Scientist: A histidine sits on one helix of the target, between a lysine and a glutamate on neighbouring turns. That site belongs to small ribosomal subunit protein uS9 from Candidatus Paceibacterota, and the binder is a nanobody, numbered sequentially along its chain.

Target sequence: MPTGVYSEGVGRRKVATARVRLFSAAGDFVVNGVLAKDYFHSIPHAVKLFSHPLEVTGSKETVAVSARVSGSGIQSQLDAVIHGLSRALNKQNVEFHALLKQAGLLTRDDRMKETRKIGMGGKARRSRQSPRR

Starting nanobody: QVQLQESGGGLVQAGGSLRLSCVASGRPFSRDQRVWFRQAPGKERKFVAAILGSTTTYAESVKGRFTISRDNAKNTVHLQMNSLKPEDTAVYYCHSFNRREMESYWGKGTQVTVSS

Modelled complex:
């Protein structure tokens, strides 16, 4: 875990809450003490999803992220992390506000609208289903 | 094989102008967010200007002096830099991000030096 000066953002989705700390030194993306990719391993394309705010702001190679999440299910926790990270980036550099707003990352209702289809794997996901059986 | 290539940098006297270009190749970039960043020696990389669709955004330090624009037919984004100051001296980087593909790319940078 990196130490030193950080910017903090809190994200929420349903009852999930994420406290996200953003450090101005390259490093890992950690959630609840483990790599984010391992914490969210069950979510398709999770690495792209939680990296989204870093990609939008061009920060992926210059920061480290530490998040503490609780509440709700794993999907809501991921959304809370994305929201909290976007708010932390906005605090770290107020000029990122416009980038994050244009990307829809500062509102919970619209922030994943265009990327949802990519994260769901496209057409193949609709080959059938039916409800639980 | 996506590549971004900046051009148009150089040495210019204070008060002068430069026009930077960033040509992207490998796929269409019309839906990408296109961004200019700059990095002065010994300092962190800072946001300069962005364009997504027809919406533009500028860092406060360059508002009124710099204009971002794009030519989608050529996959090119431009940064017109007027009234240059020594404080604008930096390597200028082109960055592109596609929200649908969730991919981003960086150019290698072009040096801008503004002498007093």

How do the two meet?

Colleague: Nothing here is measured; structures and outcomes alike are computed. The histidine is the target's H52, and the nanobody's CDR3 lies along its helix, from K48 to V56. CDR2 and part of the framework face another target helix, carrying E95, A98, L99 and Q102. From CDR1, the binder's Q33 hydrogen-bonds to the backbone of target V56.

Scientist: Each variant is compared with the incumbent, the best design so far. What happens with L52A in CDR2 and F97Y in CDR3?

Colleague: Computed binding goes up. The binder's L52 rests against target Q102, whereas alanine makes a backbone hydrogen bond to it. Y97 keeps the phenylalanine's packing on target H52, E55 and V56 and adds a hydrogen bond to the histidine, a natural partner for a hydroxyl. Either replacement could be responsible, and both enter the incumbent.

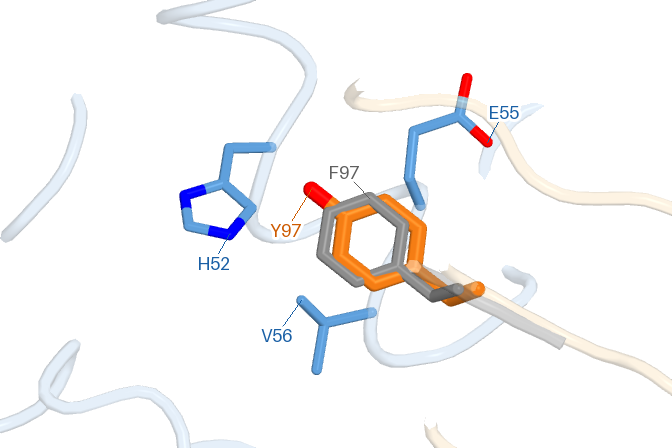
F97Y beside target H52, E55 and V56, with the old side chain gray, the new one orange and target residues blue. The close-ups each come from a single predicted structure, whose polar contacts are dashed; a bond that most other predictions lack is treated as absent in the text.

Scientist: What about T55G in CDR2 with Y97I?

Colleague: Computed binding goes down sharply, and the model cannot place the nanobody with confidence. Binder T55 only grazes target Q102, while Y97 covers target H52, E55 and V56. Isoleucine has neither the ring nor the hydroxyl, so I suspect that replacement, though the glycine may also loosen CDR2.

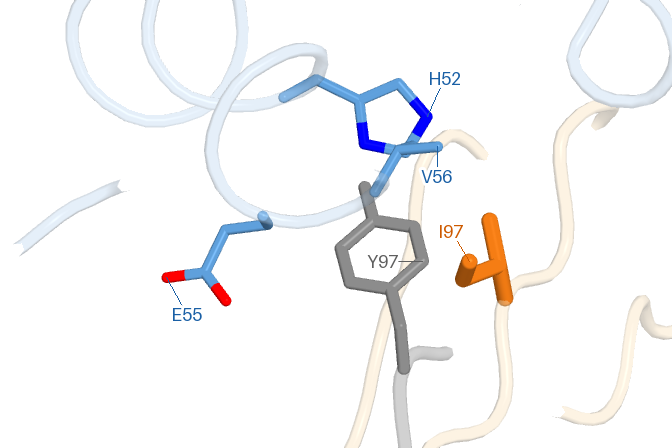
Y97I with target H52, E55 and V56.

Scientist: And A50L alone, in CDR2?

Colleague: It sends computed binding down. The alanine just brushes target L99, and leucine reaches A98 and Q102. Some packing appears elsewhere too, but binder Q33 loses its hydrogen bond to the backbone of target V56. The larger side chain may nudge the surfaces out of register.

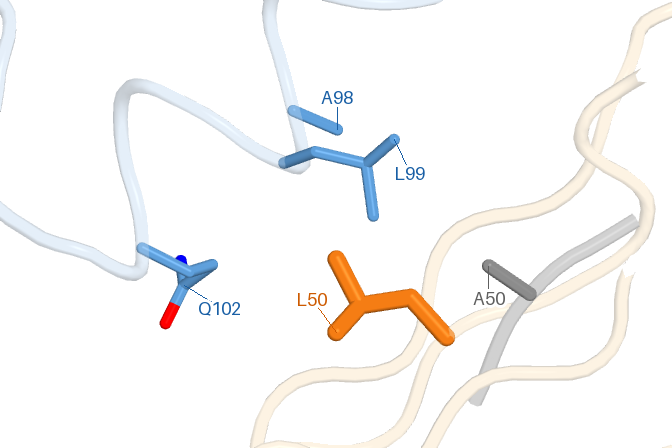
A50L with target A98, L99 and Q102.

Scientist: Suppose A52V is paired with S104Y in CDR3.

Colleague: Down goes computed binding, by a large margin. Valine packs on target Q102 without the alanine's backbone bond. Binder S104 hydrogen-bonds to target E55 through both backbone and side chain; tyrosine instead bonds to target H52 and spreads over it, E55 and V56. The pose shifts, and binder Y97 comes off E55. The two tyrosines may compete for one patch, but the valine could share the blame.

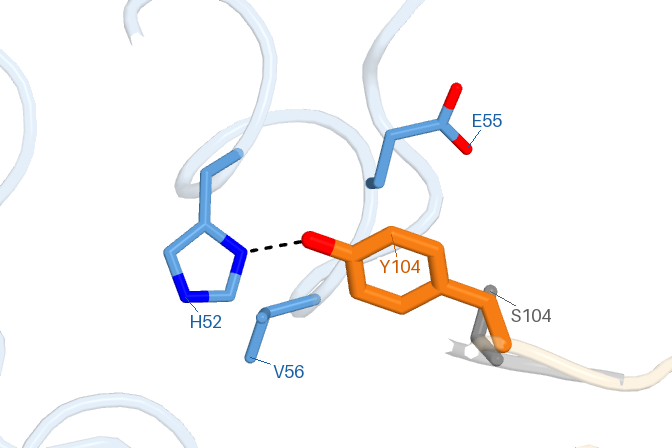
S104Y with target H52, E55 and V56, the old binder laid onto the new pose.

Scientist: How does A59Y in CDR2 fare with S104D?

Colleague: Computed binding goes a long way down, leaving no reliable pose. Binder A59 has only a light contact with target E95, and a tyrosine might not fit there. Aspartate replaces the serine's bonds to target E55 with a negative charge beside another, so repulsion is plausible. Neither effect is isolated.

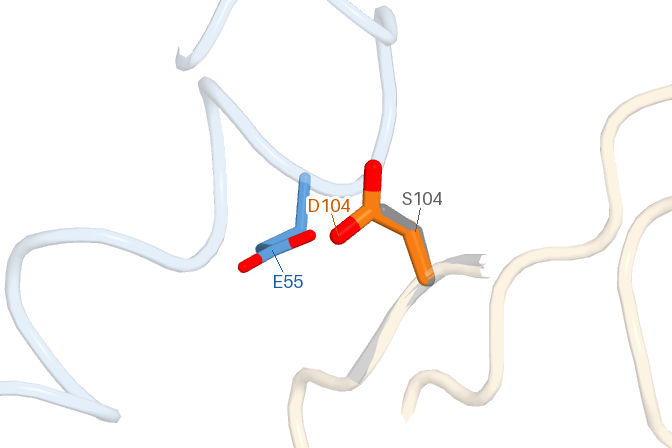
S104D near target E55, the variant laid onto the earlier design's pose.

Scientist: What does A52Y do?

Colleague: Computed binding stays about level, so the incumbent stands. Tyrosine gives up the backbone bond to target Q102 and hardly meets that residue. Binder R99 trades its hydrogen bond to the backbone of target A103 for packing. The position apparently has room for a ring, and its backbone bond seems dispensable here.

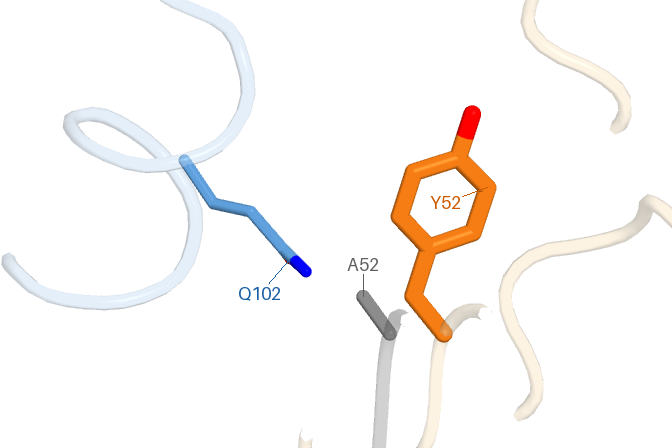
A52Y with target Q102.

Scientist: Take Y97Q and R99Y, both in CDR3.

Colleague: With those, computed binding goes down steeply, and no convincing complex emerges. They remove the tyrosine that packs on and bonds to target H52, along with the arginine that bonds to the backbone of target A103. Glutamine can hydrogen-bond but lacks a broad, flat face. That suggests the ring matters at binder position 97, although this replacement is also confounded by its partner.

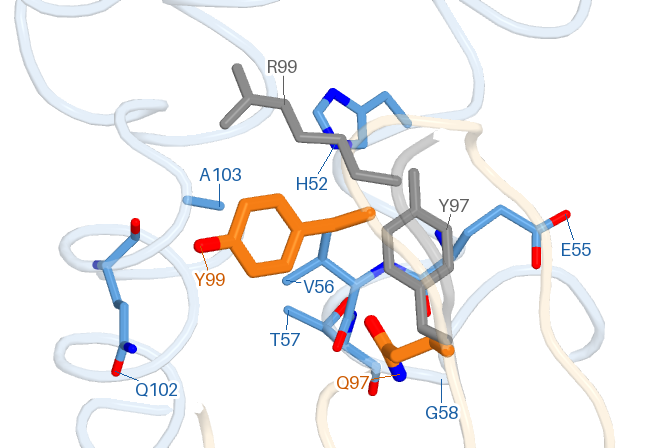
R99Y and Y97Q with target H52, E55, V56, T57, G58, Q102 and A103, the variant laid onto the earlier design's pose.

Scientist: And G53A in CDR2 together with S104M?

Colleague: Computed binding goes far down, with the nanobody's placement uncertain. Binder G53 skims target Q102, and even a methyl group could restrict the loop there. Methionine is much longer than serine and has no hydroxyl to offer target E55. Either might be at fault.

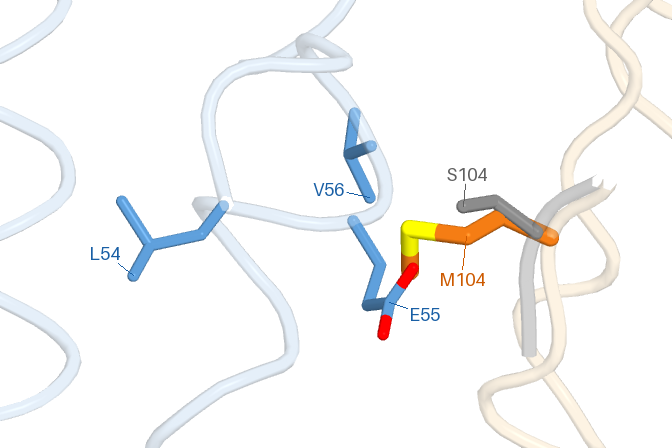
S104M with target L54, E55 and V56, the variant laid onto the earlier design's pose.

Scientist: What comes of S104G?

Colleague: Computed binding goes up, and the glycine joins the incumbent. It surrenders the serine's hydrogen bonds and retains only a faint contact with target E55. Binder F37 gains packing on target G58 and R99 on A103, but other contacts vanish, so the contacts alone don't explain the gain. Perhaps having no side chain lets CDR3 settle more comfortably against the helix.

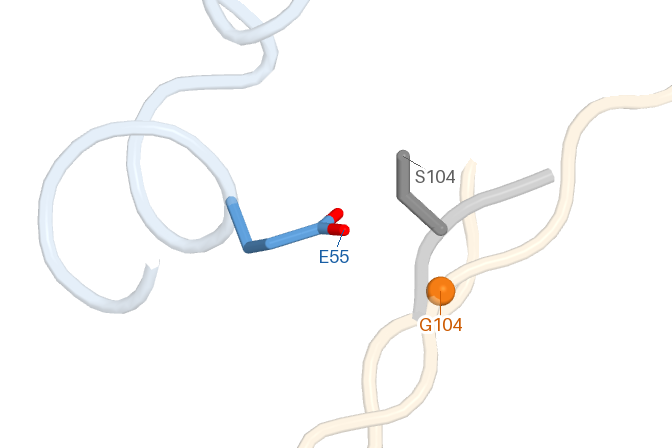
S104G beside target E55.

Scientist: How about Q33N in CDR1 with E101R in CDR3?

Colleague: The pair takes computed binding down heavily, and the model finds no dependable pose. Asparagine keeps the amide but is one carbon shorter, so it may not reach the backbone of target V56. Binder E101 lies loosely against target K48 and I118, and arginine would bring a positive charge near that lysine. Both explanations remain possible.

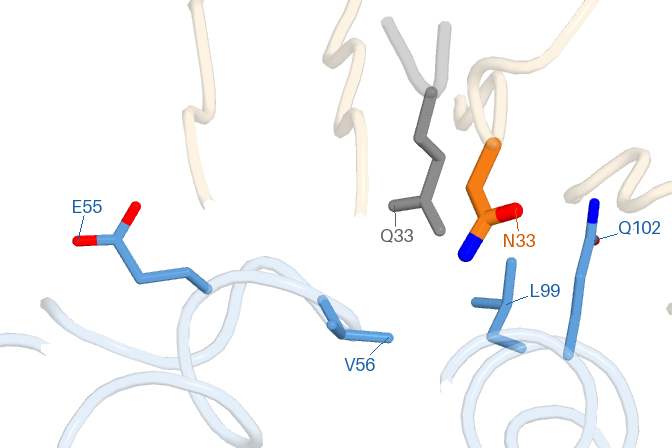
Q33N with target E55, V56, L99 and Q102.

Scientist: And Q33M by itself?

Colleague: Computed binding goes down a great deal. Methionine packs on target L99 and Q102, but lacks the amide that bonds to the backbone of V56. Binder A52 also loses its bond to Q102, and R99 leaves target H52. Since this is a single replacement of similar size, I infer that the glutamine's polar tip helps position the interface.

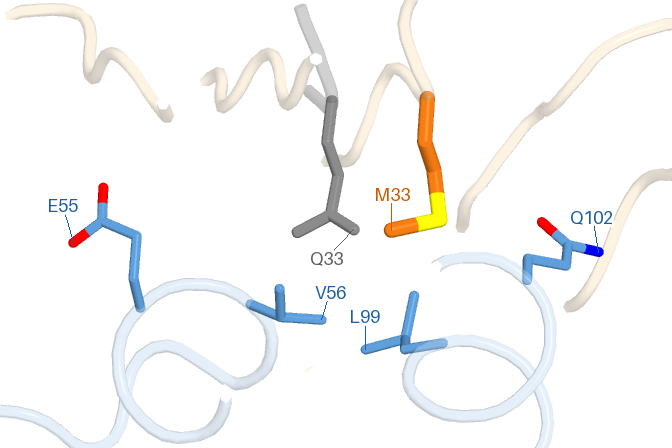
Q33M with target E55, V56, L99 and Q102.

Scientist: What is the result for G104W?

Colleague: A large move down in computed binding. Where glycine scarcely meets target E55, tryptophan hydrogen-bonds to it and packs across target K48, H52 and E55. Meanwhile binder Q33 and A52 lose their bonds to target V56 and Q102, and Y97 stops packing on E55. The bulky ring seems to win its contacts by displacing more useful ones.

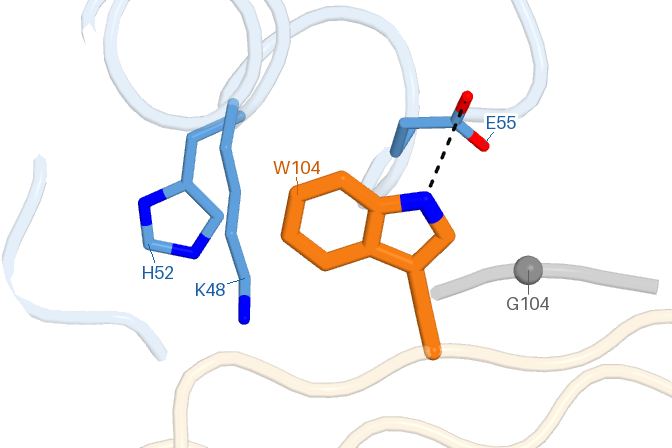
G104W with target K48, H52 and E55.

Scientist: Where does G53T leave the design?

Colleague: Computed binding goes down. The glycine lightly touches target Q102, while threonine makes no lasting contact with the target. Next door, binder A52 loses its backbone bond to Q102, and R99 no longer packs on target A103. This CDR2 position may need a backbone shape that glycine adopts most easily.

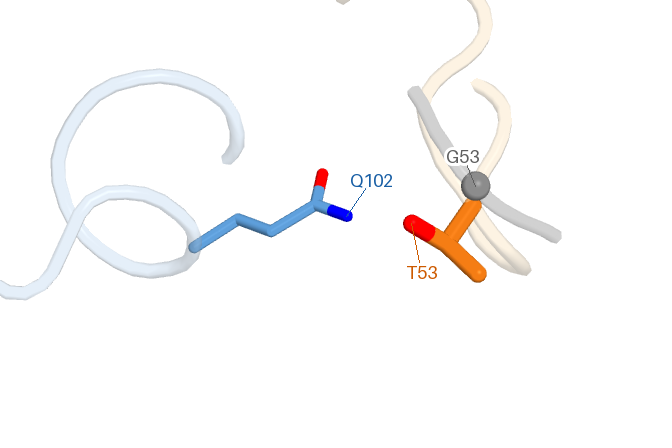
G53T near target Q102.

Scientist: What about R99K with E101G?

Colleague: Computed binding goes down severely, and the pose becomes uncertain. In the incumbent, binder R99 packs on target H52 and A103; lysine keeps its charge but not its flat guanidinium group. Glycine removes E101's slight contacts with target K48 and I118 and may make CDR3 floppier. Their effects can't be separated.

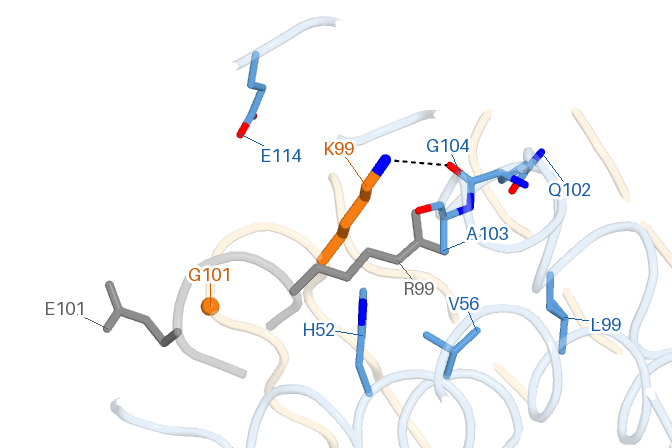
R99K and E101G with target H52, V56, L99, Q102, A103, G104 and E114.

Scientist: And A52G?

Colleague: That drives computed binding far down. The backbone bond to target Q102 fades to a glancing contact, and binder Q33 loses its bond to target V56. Tyrosine gives up the same Q102 bond at no evident cost, so that loss is an unlikely explanation by itself. Glycine beside binder G53 may leave the loop too flexible.

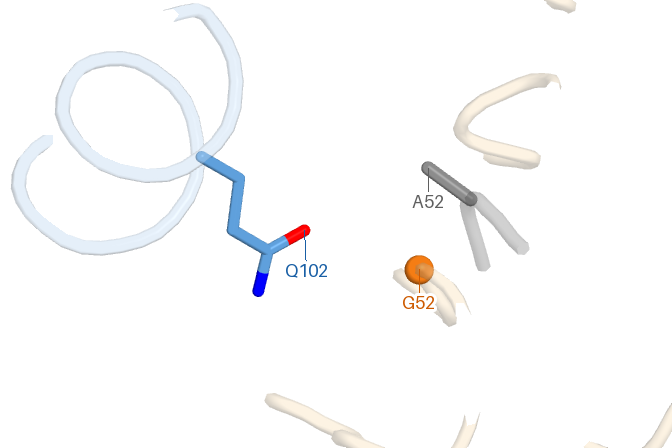
A52G with target Q102.

Scientist: What happens when A52H is combined with M102L in CDR3?

Colleague: Computed binding goes up, and both replacements are kept. The binder's new histidine retains the backbone bond to target Q102, adds a side-chain hydrogen bond and packs against it; a polar ring suits a glutamine amide. Leucine keeps the methionine's packing on target K48, L49 and H52 while releasing T115 and I118. Binder H95 also gains a bond to target E55. Neither replacement can claim the credit alone.

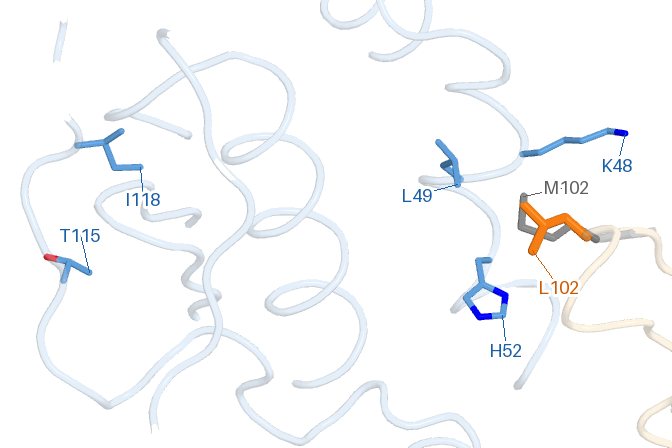
M102L with target K48, L49, H52, T115 and I118.

Scientist: How does T57N in CDR2 do with G104W?

Colleague: Computed binding goes down substantially. Asparagine packs on target A98, as the threonine does. Tryptophan again covers target K48, H52 and E55 and bonds to the glutamate, where glycine hardly touches. The pose moves, breaking the bonds from binder Q33 to target V56 and from H95 to E55, plus the backbone bond from binder H52 to target Q102. G104W is costly alone, so it is the likelier cause.

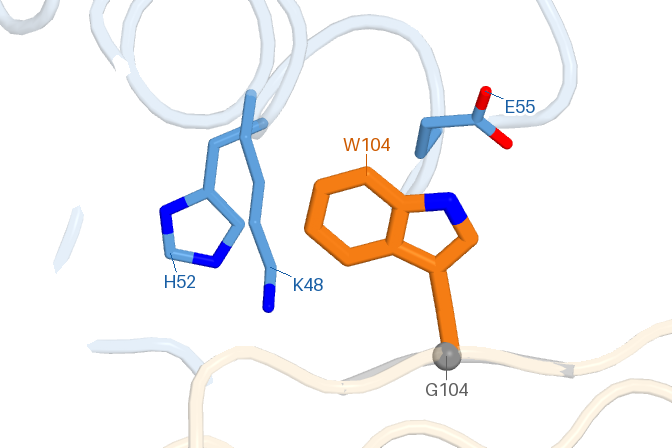
G104W with target K48, H52 and E55, the old binder laid onto the new pose.

Scientist: Which design is best overall?

Colleague: The one carrying L52H, F97Y, M102L and S104G. Its computed binding is far above the start's, and its interface is confidently predicted.

Final nanobody: QVQLQESGGGLVQAGGSLRLSCVASGRPFSRDQRVWFRQAPGKERKFVAAIHGSTTTYAESVKGRFTISRDNAKNTVHLQMNSLKPEDTAVYYCHSYNRRELEGYWGKGTQVTVSS

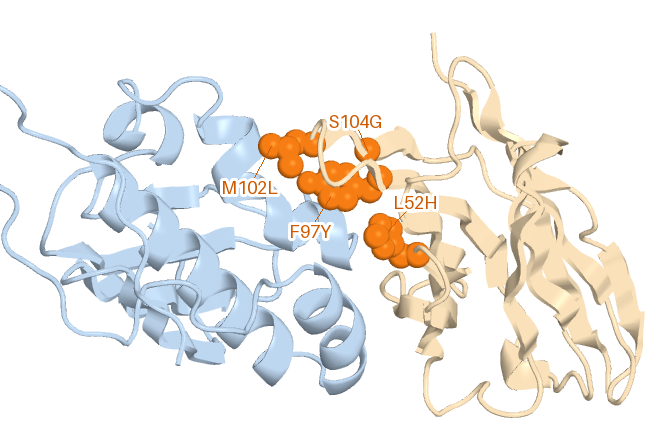
The final complex, target pale blue and binder pale orange, with side chains that differ from the start as orange spheres.

Scientist: So what does this target want from a binder?

Colleague: Along the helix bearing target H52, the predictions favor a hydrogen-bonding aromatic at binder position 97, leucine at 102 against target K48 and L49, and glutamine at 33 to reach the backbone of V56. Binder H95 bonds to target E55, E103 forms a salt bridge with K48, and R99 spans target H52, Q102 and A103. On the other helix, binder F47 and a small A50 cover target L99, while histidine at binder position 52 engages Q102. The support for Y97, R99, L102 and that histidine comes from paired replacements, so it is less certain.

The predictions also favor glycine at binder positions 53 and 104, but not at 52. Avoid bulk at 50 and 104, probably an acid beside target E55, and above all extra packing that costs Q33 its hydrogen bond: computed binding goes down in every modelled complex that loses it.